# Exploring the interface of a minibinder, substitution by substitution

The target was a DUF1871 family protein from Micromonosporaceae.

Target sequence: MDDRWHQLRRLLNEWDFIGAFDPETNTDEYDCMIPPLLHLLATDGDPGVIQQFLDAELAEHFGMSIDQAETSEVAERLTAWWRASAG

Starting binder sequence: MKMIDMKKEIAEYFPEKQRFFLYSIFKVFLIYRKTGELDEEKVLKILKKFNFSKEQKIEIIIKAIELSKDEERKEFLYRLLAFAIENNN

Predicted complex (target, then binder):
């Protein structure tokens, strides 16, 4: 169970849409997104719902607009990861 | 100079959304310091991604210059400022 939290953290850090990730000194920039993402993945698992959350969080929390093709791809990747890890 | 040191320097002077913008800029600075080259394509992408107006981005950069004690970072930020003024986003 802890394993999914750390795996999601790793996936978000790999995406690193701010560009400030550093494995030694800056690993938690996206941690605020983890609890709501785990909840959405566990209850819906729908890439459209995940993308909607990503777009809203980017705009409202981070002050950013990222191409919907990019957030769509990330939403698909997170959903695929969740389905593959369900077991 | 590391990202975490620059983050600490600005933490009390900028609201959170402005800090994310500066973090992206600081990443470009670290690469610039290592290579000597300003990555203009990456700068344009950063300017486009953040929802601030052109005037707001200029103001944020100016304030970052005023707070900087590192001469190399100041020089970079002045070049970035000139670039931001010249682009009509």
């Amino acid at each position: 169970m802890d394993d999914r939290w750390h795996q999601l953290r790793r996936l978000l850090n790999e995406w690193d849409f701010i560009g400030a990730f550093d494995p030694e000194t800056n690993t938690d920039e996206y941690d605020c997104m983890i609890p709501p993402l785990l909840h959405l993945l566990a209850t819906d698992g729908d890439p459209g719902v995940i993308q909607q959350f990503l777009d809203a969080e980017l705009a409202e929390h981070f002050g950013m607009s990222i191409d919907q093709a990019e957030t769509s791809e990330v939403a698909e990747r997170l959903t695929a990861w969740w389905r593959a890890s369900a077991g | 100079m590391k990202m975490i040191d620059m983050k600490k320097e600005i933490a009390e002077y900028f609201p959170e959304k402005q800090r994310f913008f500066l973090y992206s800029i600081f990443k470009v600075f670290l690469i610039y310091r290592k290579t000597g080259e300003l990555d203009e394509e990456k700068v344009l992408k950063i300017l486009k991604k953040f929802n601030f107006s052109k005037e707001q981005k200029i103001e944020i950069i100016i304030k970052a210059i005023e707070l900087s004690k590192d001469e190399e970072r100041k020089e970079f930020l002045y070049r970035l400022l000139a670039f931001a003024i010249e682009n009509n986003n």

All structures and binding effects here were predicted rather than measured, and may be mistaken.

## 1. F to R at position 20

In the starting design, the initial incumbent, F20 on the second helix rested against target I18, H61 and F62. Substituting arginine was predicted to weaken binding greatly. No reliable bound arrangement emerged, plausibly because a charged side chain suited this largely hydrophobic patch poorly.

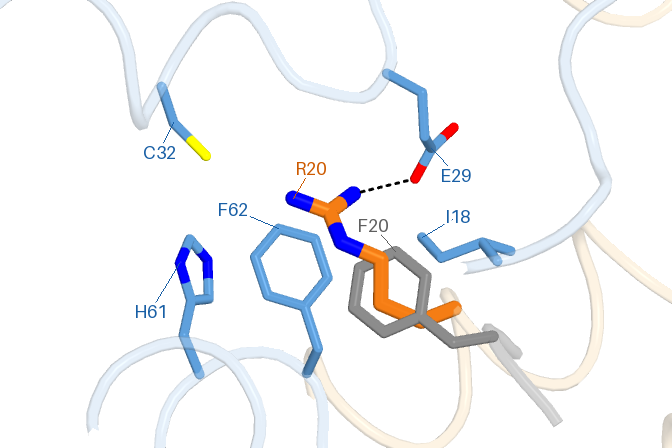
F to R at position 20, with the old side chain in gray, the new one in orange, and target I18, E29, C32, H61 and F62 in blue. Dashes in these pictures mark polar contacts in a single prediction; a bond that most other predictions lack is treated as absent in the text.

## 2. K to S at position 17

On the same binder helix, K17 hydrogen-bonded to the backbone of target E60 and lay against H61 and G63. The serine variant scored below the incumbent. S17 only grazed target H61, F62 and G63, and was probably too short to reach lysine's hydrogen-bond partner.

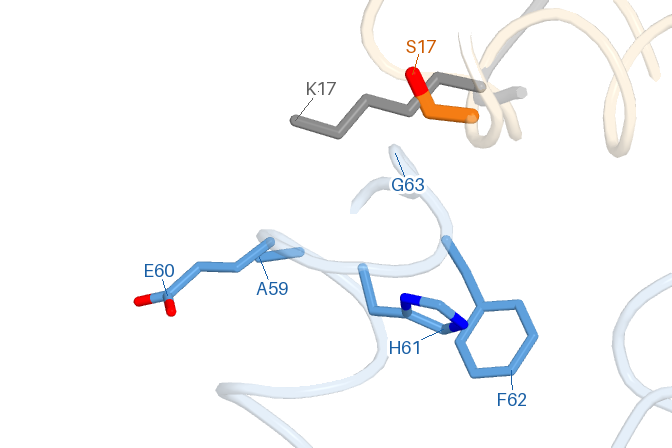
K to S at position 17, with target residues A59 through G63.

## 3. E to I at position 16

The binder's neighboring E16 made only glancing contact with target H61. With isoleucine there, predicted binding was essentially unchanged, and the incumbent stayed. I16 brushed the same histidine, suggesting that this position was too peripheral for extra hydrophobic surface to help.

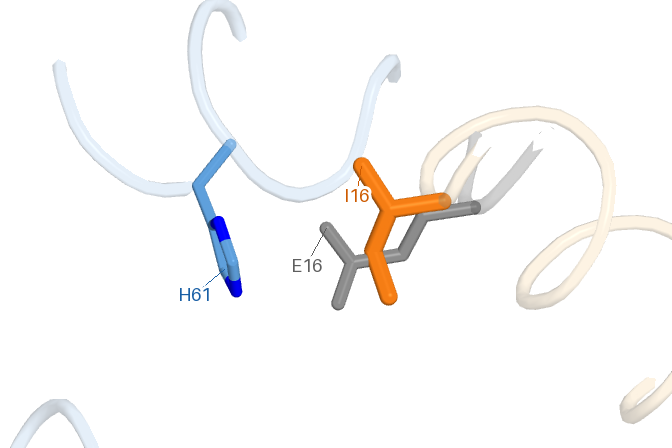
E to I at position 16, with target H61.

## 4. K to L at position 17

Leucine replaced binder K17, the partner of target E60, H61 and G63. This substitution was expected to reduce affinity. L17 settled against target F62, but its side chain could not donate a hydrogen bond. Together with the serine result, this suggested that the position needed both reach and a polar tip.

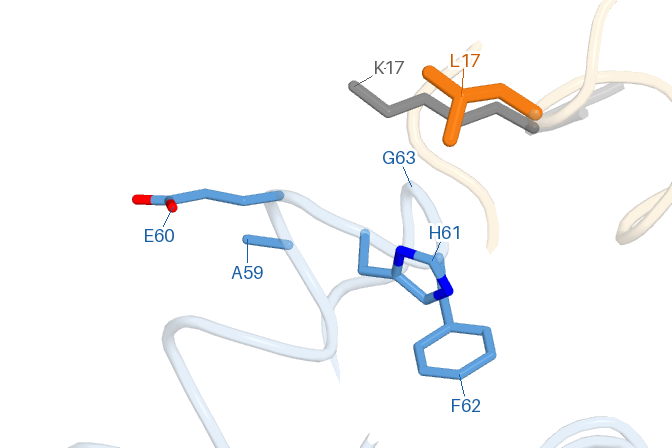
K to L at position 17, with target residues A59 through G63.

## 5. K to N at position 49

K49, on the binder's third helix, hydrogen-bonded to the backbone of target F17, leaned on M64 and paired backbone to backbone with S65. Asparagine was predicted to strengthen binding, and this variant became the incumbent.

N49 kept the backbone pairing and traded the other contacts for packing against target I66. Nearby, binder N51 gained a hydrogen bond to the backbone of target S65. The shorter side chain may have let this segment sit more snugly along the target's loop.

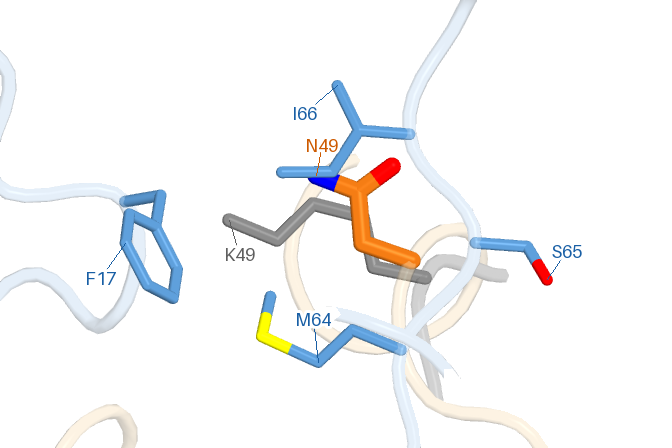
K to N at position 49, with target F17, M64, S65 and I66.

## 6. N to G at position 51

The binder's loop residue N51 lay against target G63 and M64, shared a backbone hydrogen bond with G63, and bonded to both the backbone and side chain of S65. The glycine variant scored far below the incumbent. G51 retained only the backbone bond, although binder K17 picked up contact with target E60. Losing asparagine's side-chain interactions, and perhaps loosening the loop, likely explained the drop.

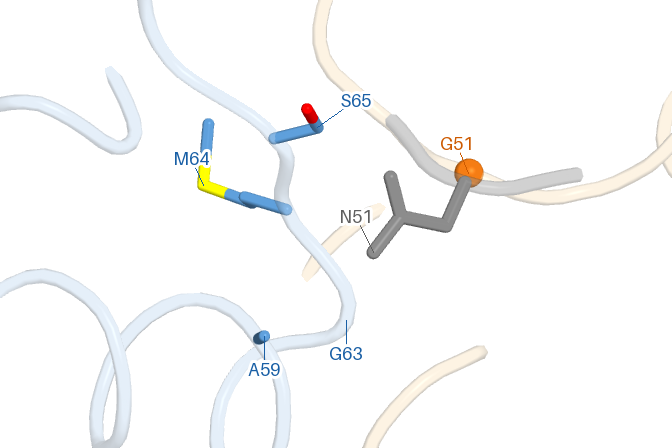
N to G at position 51, with target A59, G63, M64 and S65.

## 7. K to T at position 7 and E to T at position 16

K7, on the binder's first helix, formed a hydrogen bond with target N26 and a salt bridge with E29, while binder E16 skimmed target H61. Threonine at both positions was predicted to diminish binding. Neither threonine held a lasting contact, though binder Y23 gained one with target A20. The lost lysine interactions were a plausible cause, but this variant could not separate the substitutions.

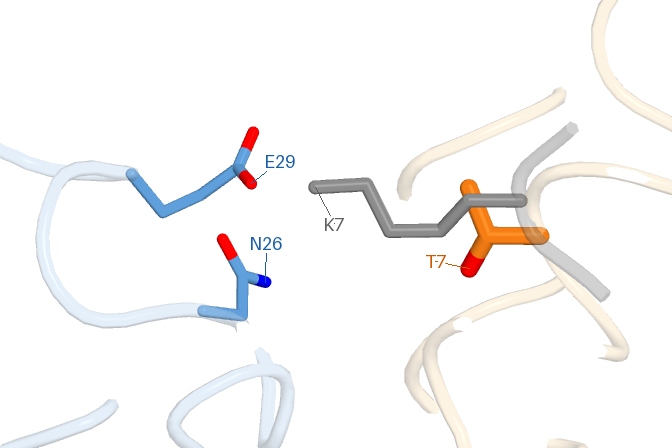
K to T at position 7, with target N26 and E29.

## 8. M to F at position 3

Near the start of the binder's first helix, M3 touched target A20. Phenylalanine was expected to enhance affinity, and it joined N49 in the incumbent. F3 kept the contact with target A20 and also reached N26, so the broad, rigid ring probably covered this loop better than methionine had.

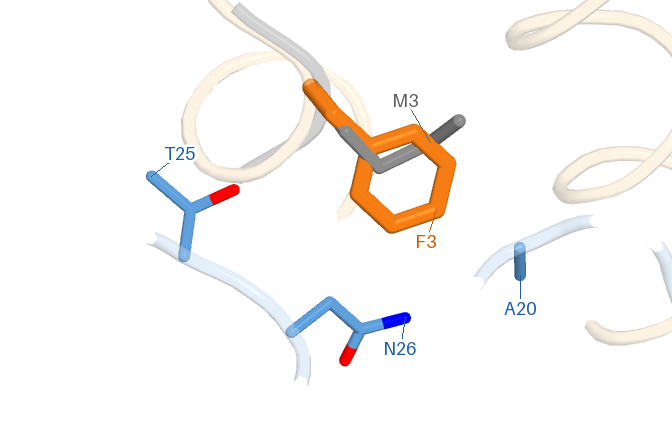
M to F at position 3, with target A20, T25 and N26.

## 9. K to F at position 17 and F to K at position 20

This variant swapped two binder residues. K17 had engaged target E60, H61 and G63, while F20 now contacted target E29 as well as I18, H61 and F62. The swap was predicted to weaken binding sharply, and the binder could not be placed with confidence. Its composition was unchanged, so the location of the ring and the charge presumably mattered.

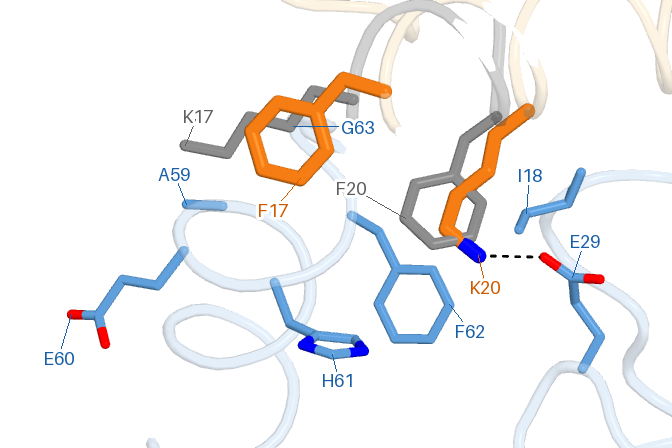
K to F at position 17 and F to K at position 20, with target I18, E29 and A59 through G63.

## 10. S to M at position 24 and N to S at position 51

S24, on the binder's second helix, sat against target I18 and hydrogen-bonded to its backbone. Binder N51 held the target's G63 to S65 stretch. The double substitution scored far below the incumbent and gave no dependable model of the complex. Methionine may have crowded the target, serine may have fallen short of asparagine's partners, or both.

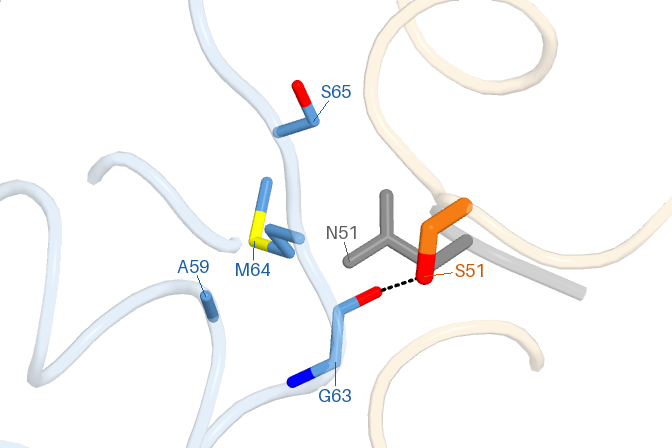
N to S at position 51, with target A59, G63, M64 and S65.

## 11. F to K at position 20

Here lysine alone replaced binder F20, the ring lying against target I18, E29, H61 and F62. The variant was predicted to bind much more weakly.

K20 lost target H61 but still touched the others, and even formed a salt bridge with E29. Binder K27 also gained a salt bridge, to target D22. The new charge pairs apparently could not compensate for removing an aromatic ring from this patch.

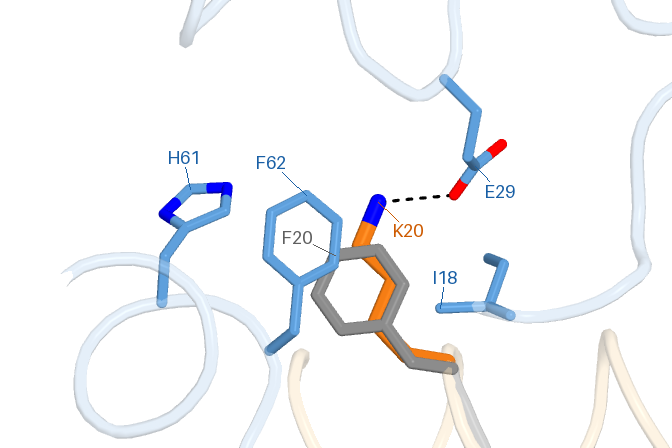
F to K at position 20, with target I18, E29, H61 and F62.

## 12. E to D at position 16 and F to A at position 50

Binder E16 lightly touched target H61, and F50, in the loop after the binder's third helix, nestled against target M64. Shortening both was expected to reduce affinity substantially.

D16 had no persistent partner, and A50 merely brushed target G63. Binder I4 lost its packing against target T25, and binder K17 its bond to target E60, although binder K27 gained a salt bridge to target D22. Removing the ring may have shifted the whole binder, but that substitution was never tested alone.

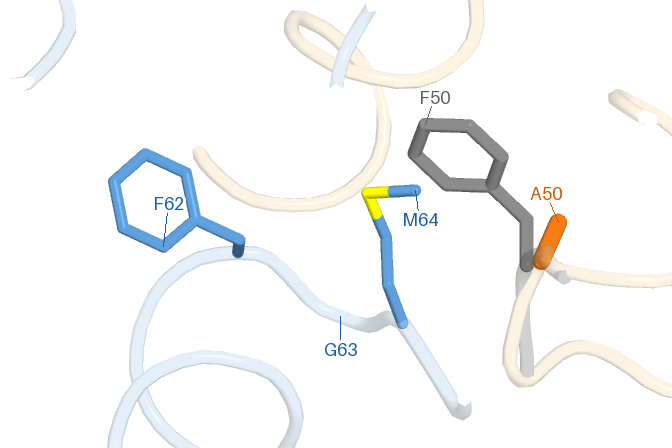
F to A at position 50, with target F62, G63 and M64.

## 13. K to Y at position 27

K27, on the binder's second helix, lay across target G19 and A20 and hydrogen-bonded to the backbone of F21. The tyrosine variant scored below the incumbent. Y27 contacted only target G19, and binder F20 lost touch with target E29. The bulky, less flexible side chain may have fitted awkwardly against the target's loop.

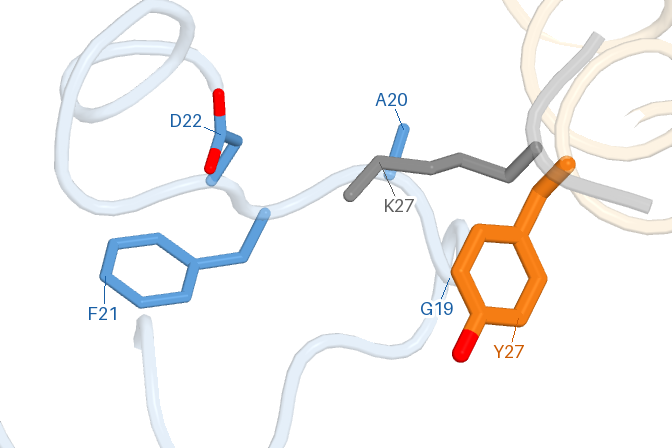
K to Y at position 27, with target G19, A20, F21 and D22.

## 14. S to L at position 24

Leucine took the place of binder S24, which had been tucked against target I18 and bonded to its backbone. This was predicted to diminish binding severely, and no trustworthy bound structure resulted. A large, branched side chain probably had no room so close to the target's backbone.

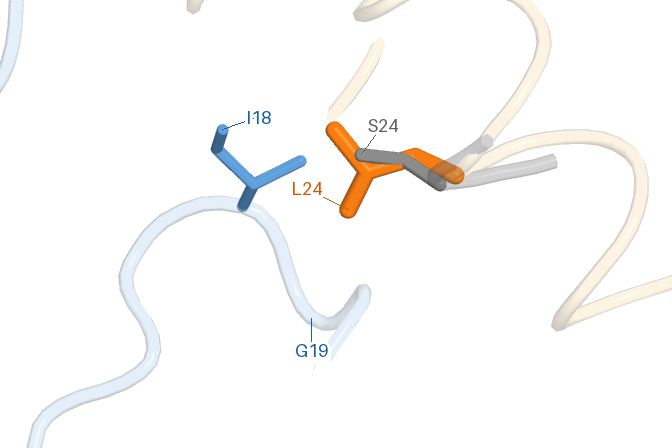
S to L at position 24, with target I18 and G19.

## 15. K to G at position 27 and E to K at position 72

Binder K27 contacted target G19, A20 and F21, whereas E72, on the binder's fifth helix, had no regular partner on the target. The variant scored about level with the incumbent and was not kept.

G27 only grazed target G19, K72 stayed out of the interface, and binder F20 lost contact with target E29. Unless the substitutions offset each other, the lost contacts were dispensable, pointing to bulk as tyrosine's problem in variant 13.

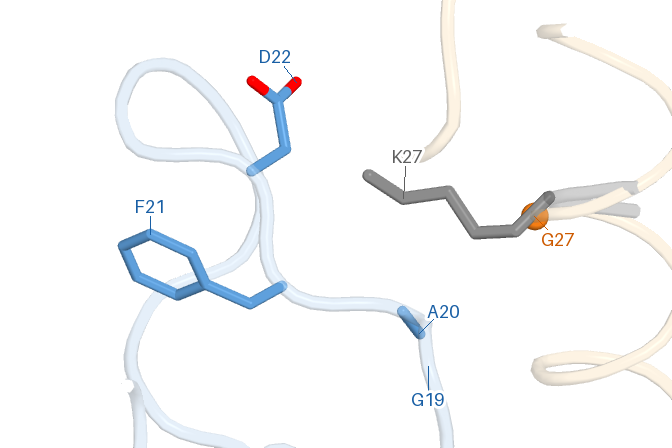
K to G at position 27, with target G19, A20, F21 and D22.

## 16. S to N at position 24 and K to F at position 27

Binder S24 and K27, about a helical turn apart, both faced the target loop running from I18 to F21. With asparagine and phenylalanine in their places, the design was predicted to bind far more weakly. Its placement on the target was uncertain. Crowding at either position would fit the earlier leucine and tyrosine results.

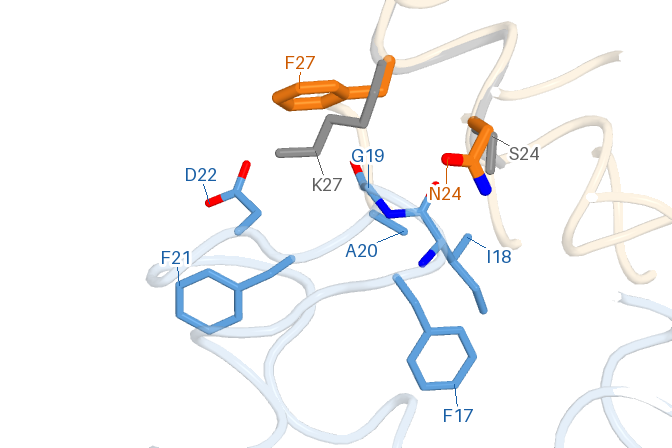
S to N at position 24 and K to F at position 27, overlaid on the incumbent's pose, with target residues F17 through D22.

## 17. K to R at position 48

K48, on the binder's third helix, made faint contact with target S65. Arginine left expected affinity about the same, so the incumbent remained. R48 found no stable partner, consistent with a charge-preserving substitution at the edge of the interface.

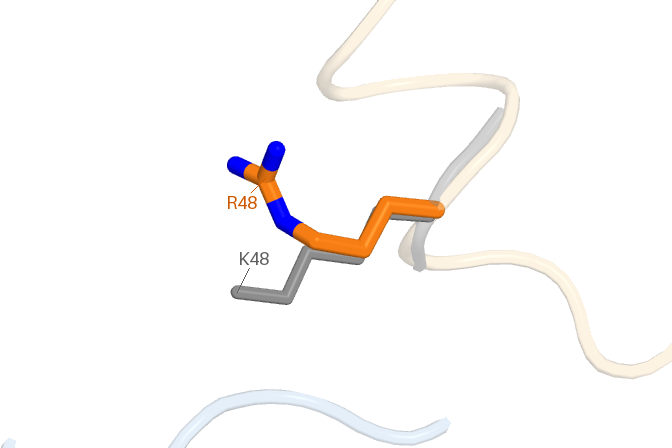
K to R at position 48, with no target residue near enough to show.

## 18. K to H at position 7

Histidine replaced binder K7, which had hydrogen-bonded to target N26 and paired with the charge of E29. The substitution was predicted to weaken binding markedly. H7 made no sustained contact. Like threonine in variant 7, histidine is shorter than lysine and mostly uncharged at neutral pH, so this site probably depended on reach and positive charge.

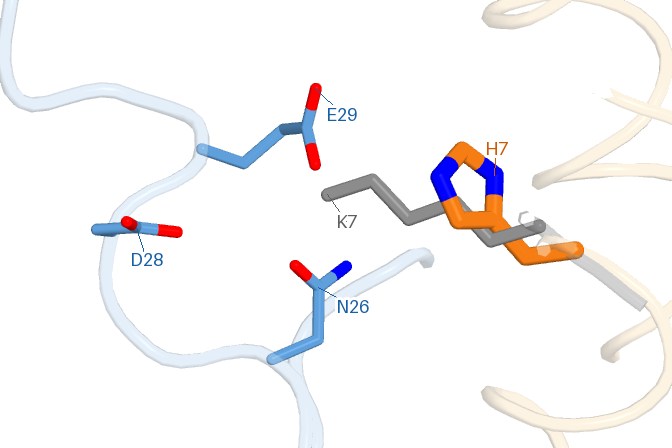
K to H at position 7, with target N26, D28 and E29.

## 19. S to G at position 24 and K to G at position 27

Binder S24 touched target I18 and bonded to its backbone, while binder K27 covered target G19 and A20 and bonded to the backbone of F21. Glycine at both positions was predicted to boost binding greatly, making this variant the incumbent.

G24 only skimmed target I18 and G19, and G27 just brushed target G19. The gains appeared elsewhere: binder K2 met target T25, while binder F3 reached target D22 and used its backbone to hydrogen-bond with T25.

Removing the side chains may have made room for the target's loop and let the binder's N-terminal end settle closer. Glycine at 27 had brought no evident gain in variant 15, which suggested a role for position 24 or for the combination, but G24 was never tested alone.

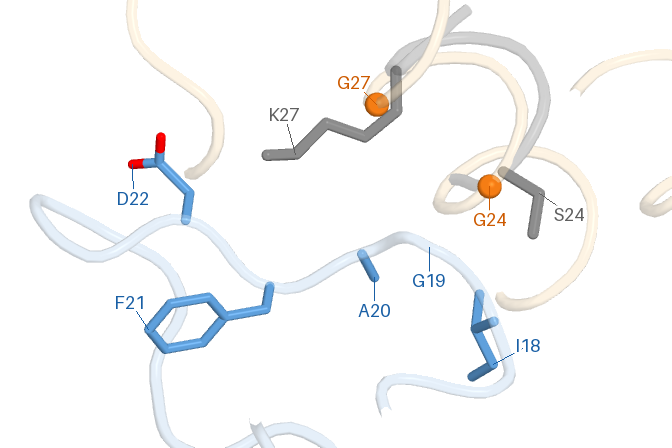
S to G at position 24 and K to G at position 27, with target residues I18 through D22.

## What this target wants from a binder

The best design was variant 19, which scored far above the start and had a confidently predicted interface. It carried M to F at position 3, S to G at position 24, K to G at position 27 and K to N at position 49.

Final binder sequence: MKFIDMKKEIAEYFPEKQRFFLYGIFGVFLIYRKTGELDEEKVLKILKNFNFSKEQKIEIIIKAIELSKDEERKEFLYRLLAFAIENNN

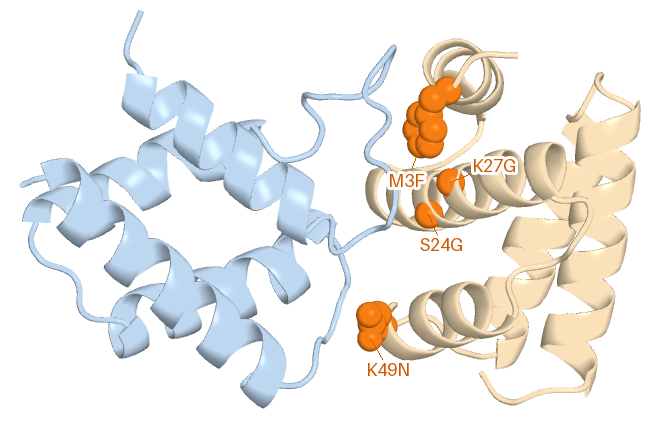
The final complex, with the target in pale blue, the binder in pale orange, and side chains that differ from the start as orange spheres.

The predictions favored an aromatic ring at binder position 20 against target I18, H61 and F62, and another at position 3 over target A20, D22 and N26. They favored long, positively charged side chains at binder positions 7 and 17, the former reaching target N26 and E29 and the latter the backbone of E60. Along the target's G63 to I66 loop, they preferred hydrogen-bonding asparagines at binder positions 49 and 51. Between these, F50 lay against target I18 and M64, though the case for keeping it rested on a double substitution.

Opposite target I18 and G19, the predictions favored leaving space, with glycines together at binder positions 24 and 27. They disfavored bulky replacements there, positive charge at position 20, shorter side chains at 7 and 17, and glycine at 51. The single substitutions tried at peripheral positions 16 and 48 made little predicted difference.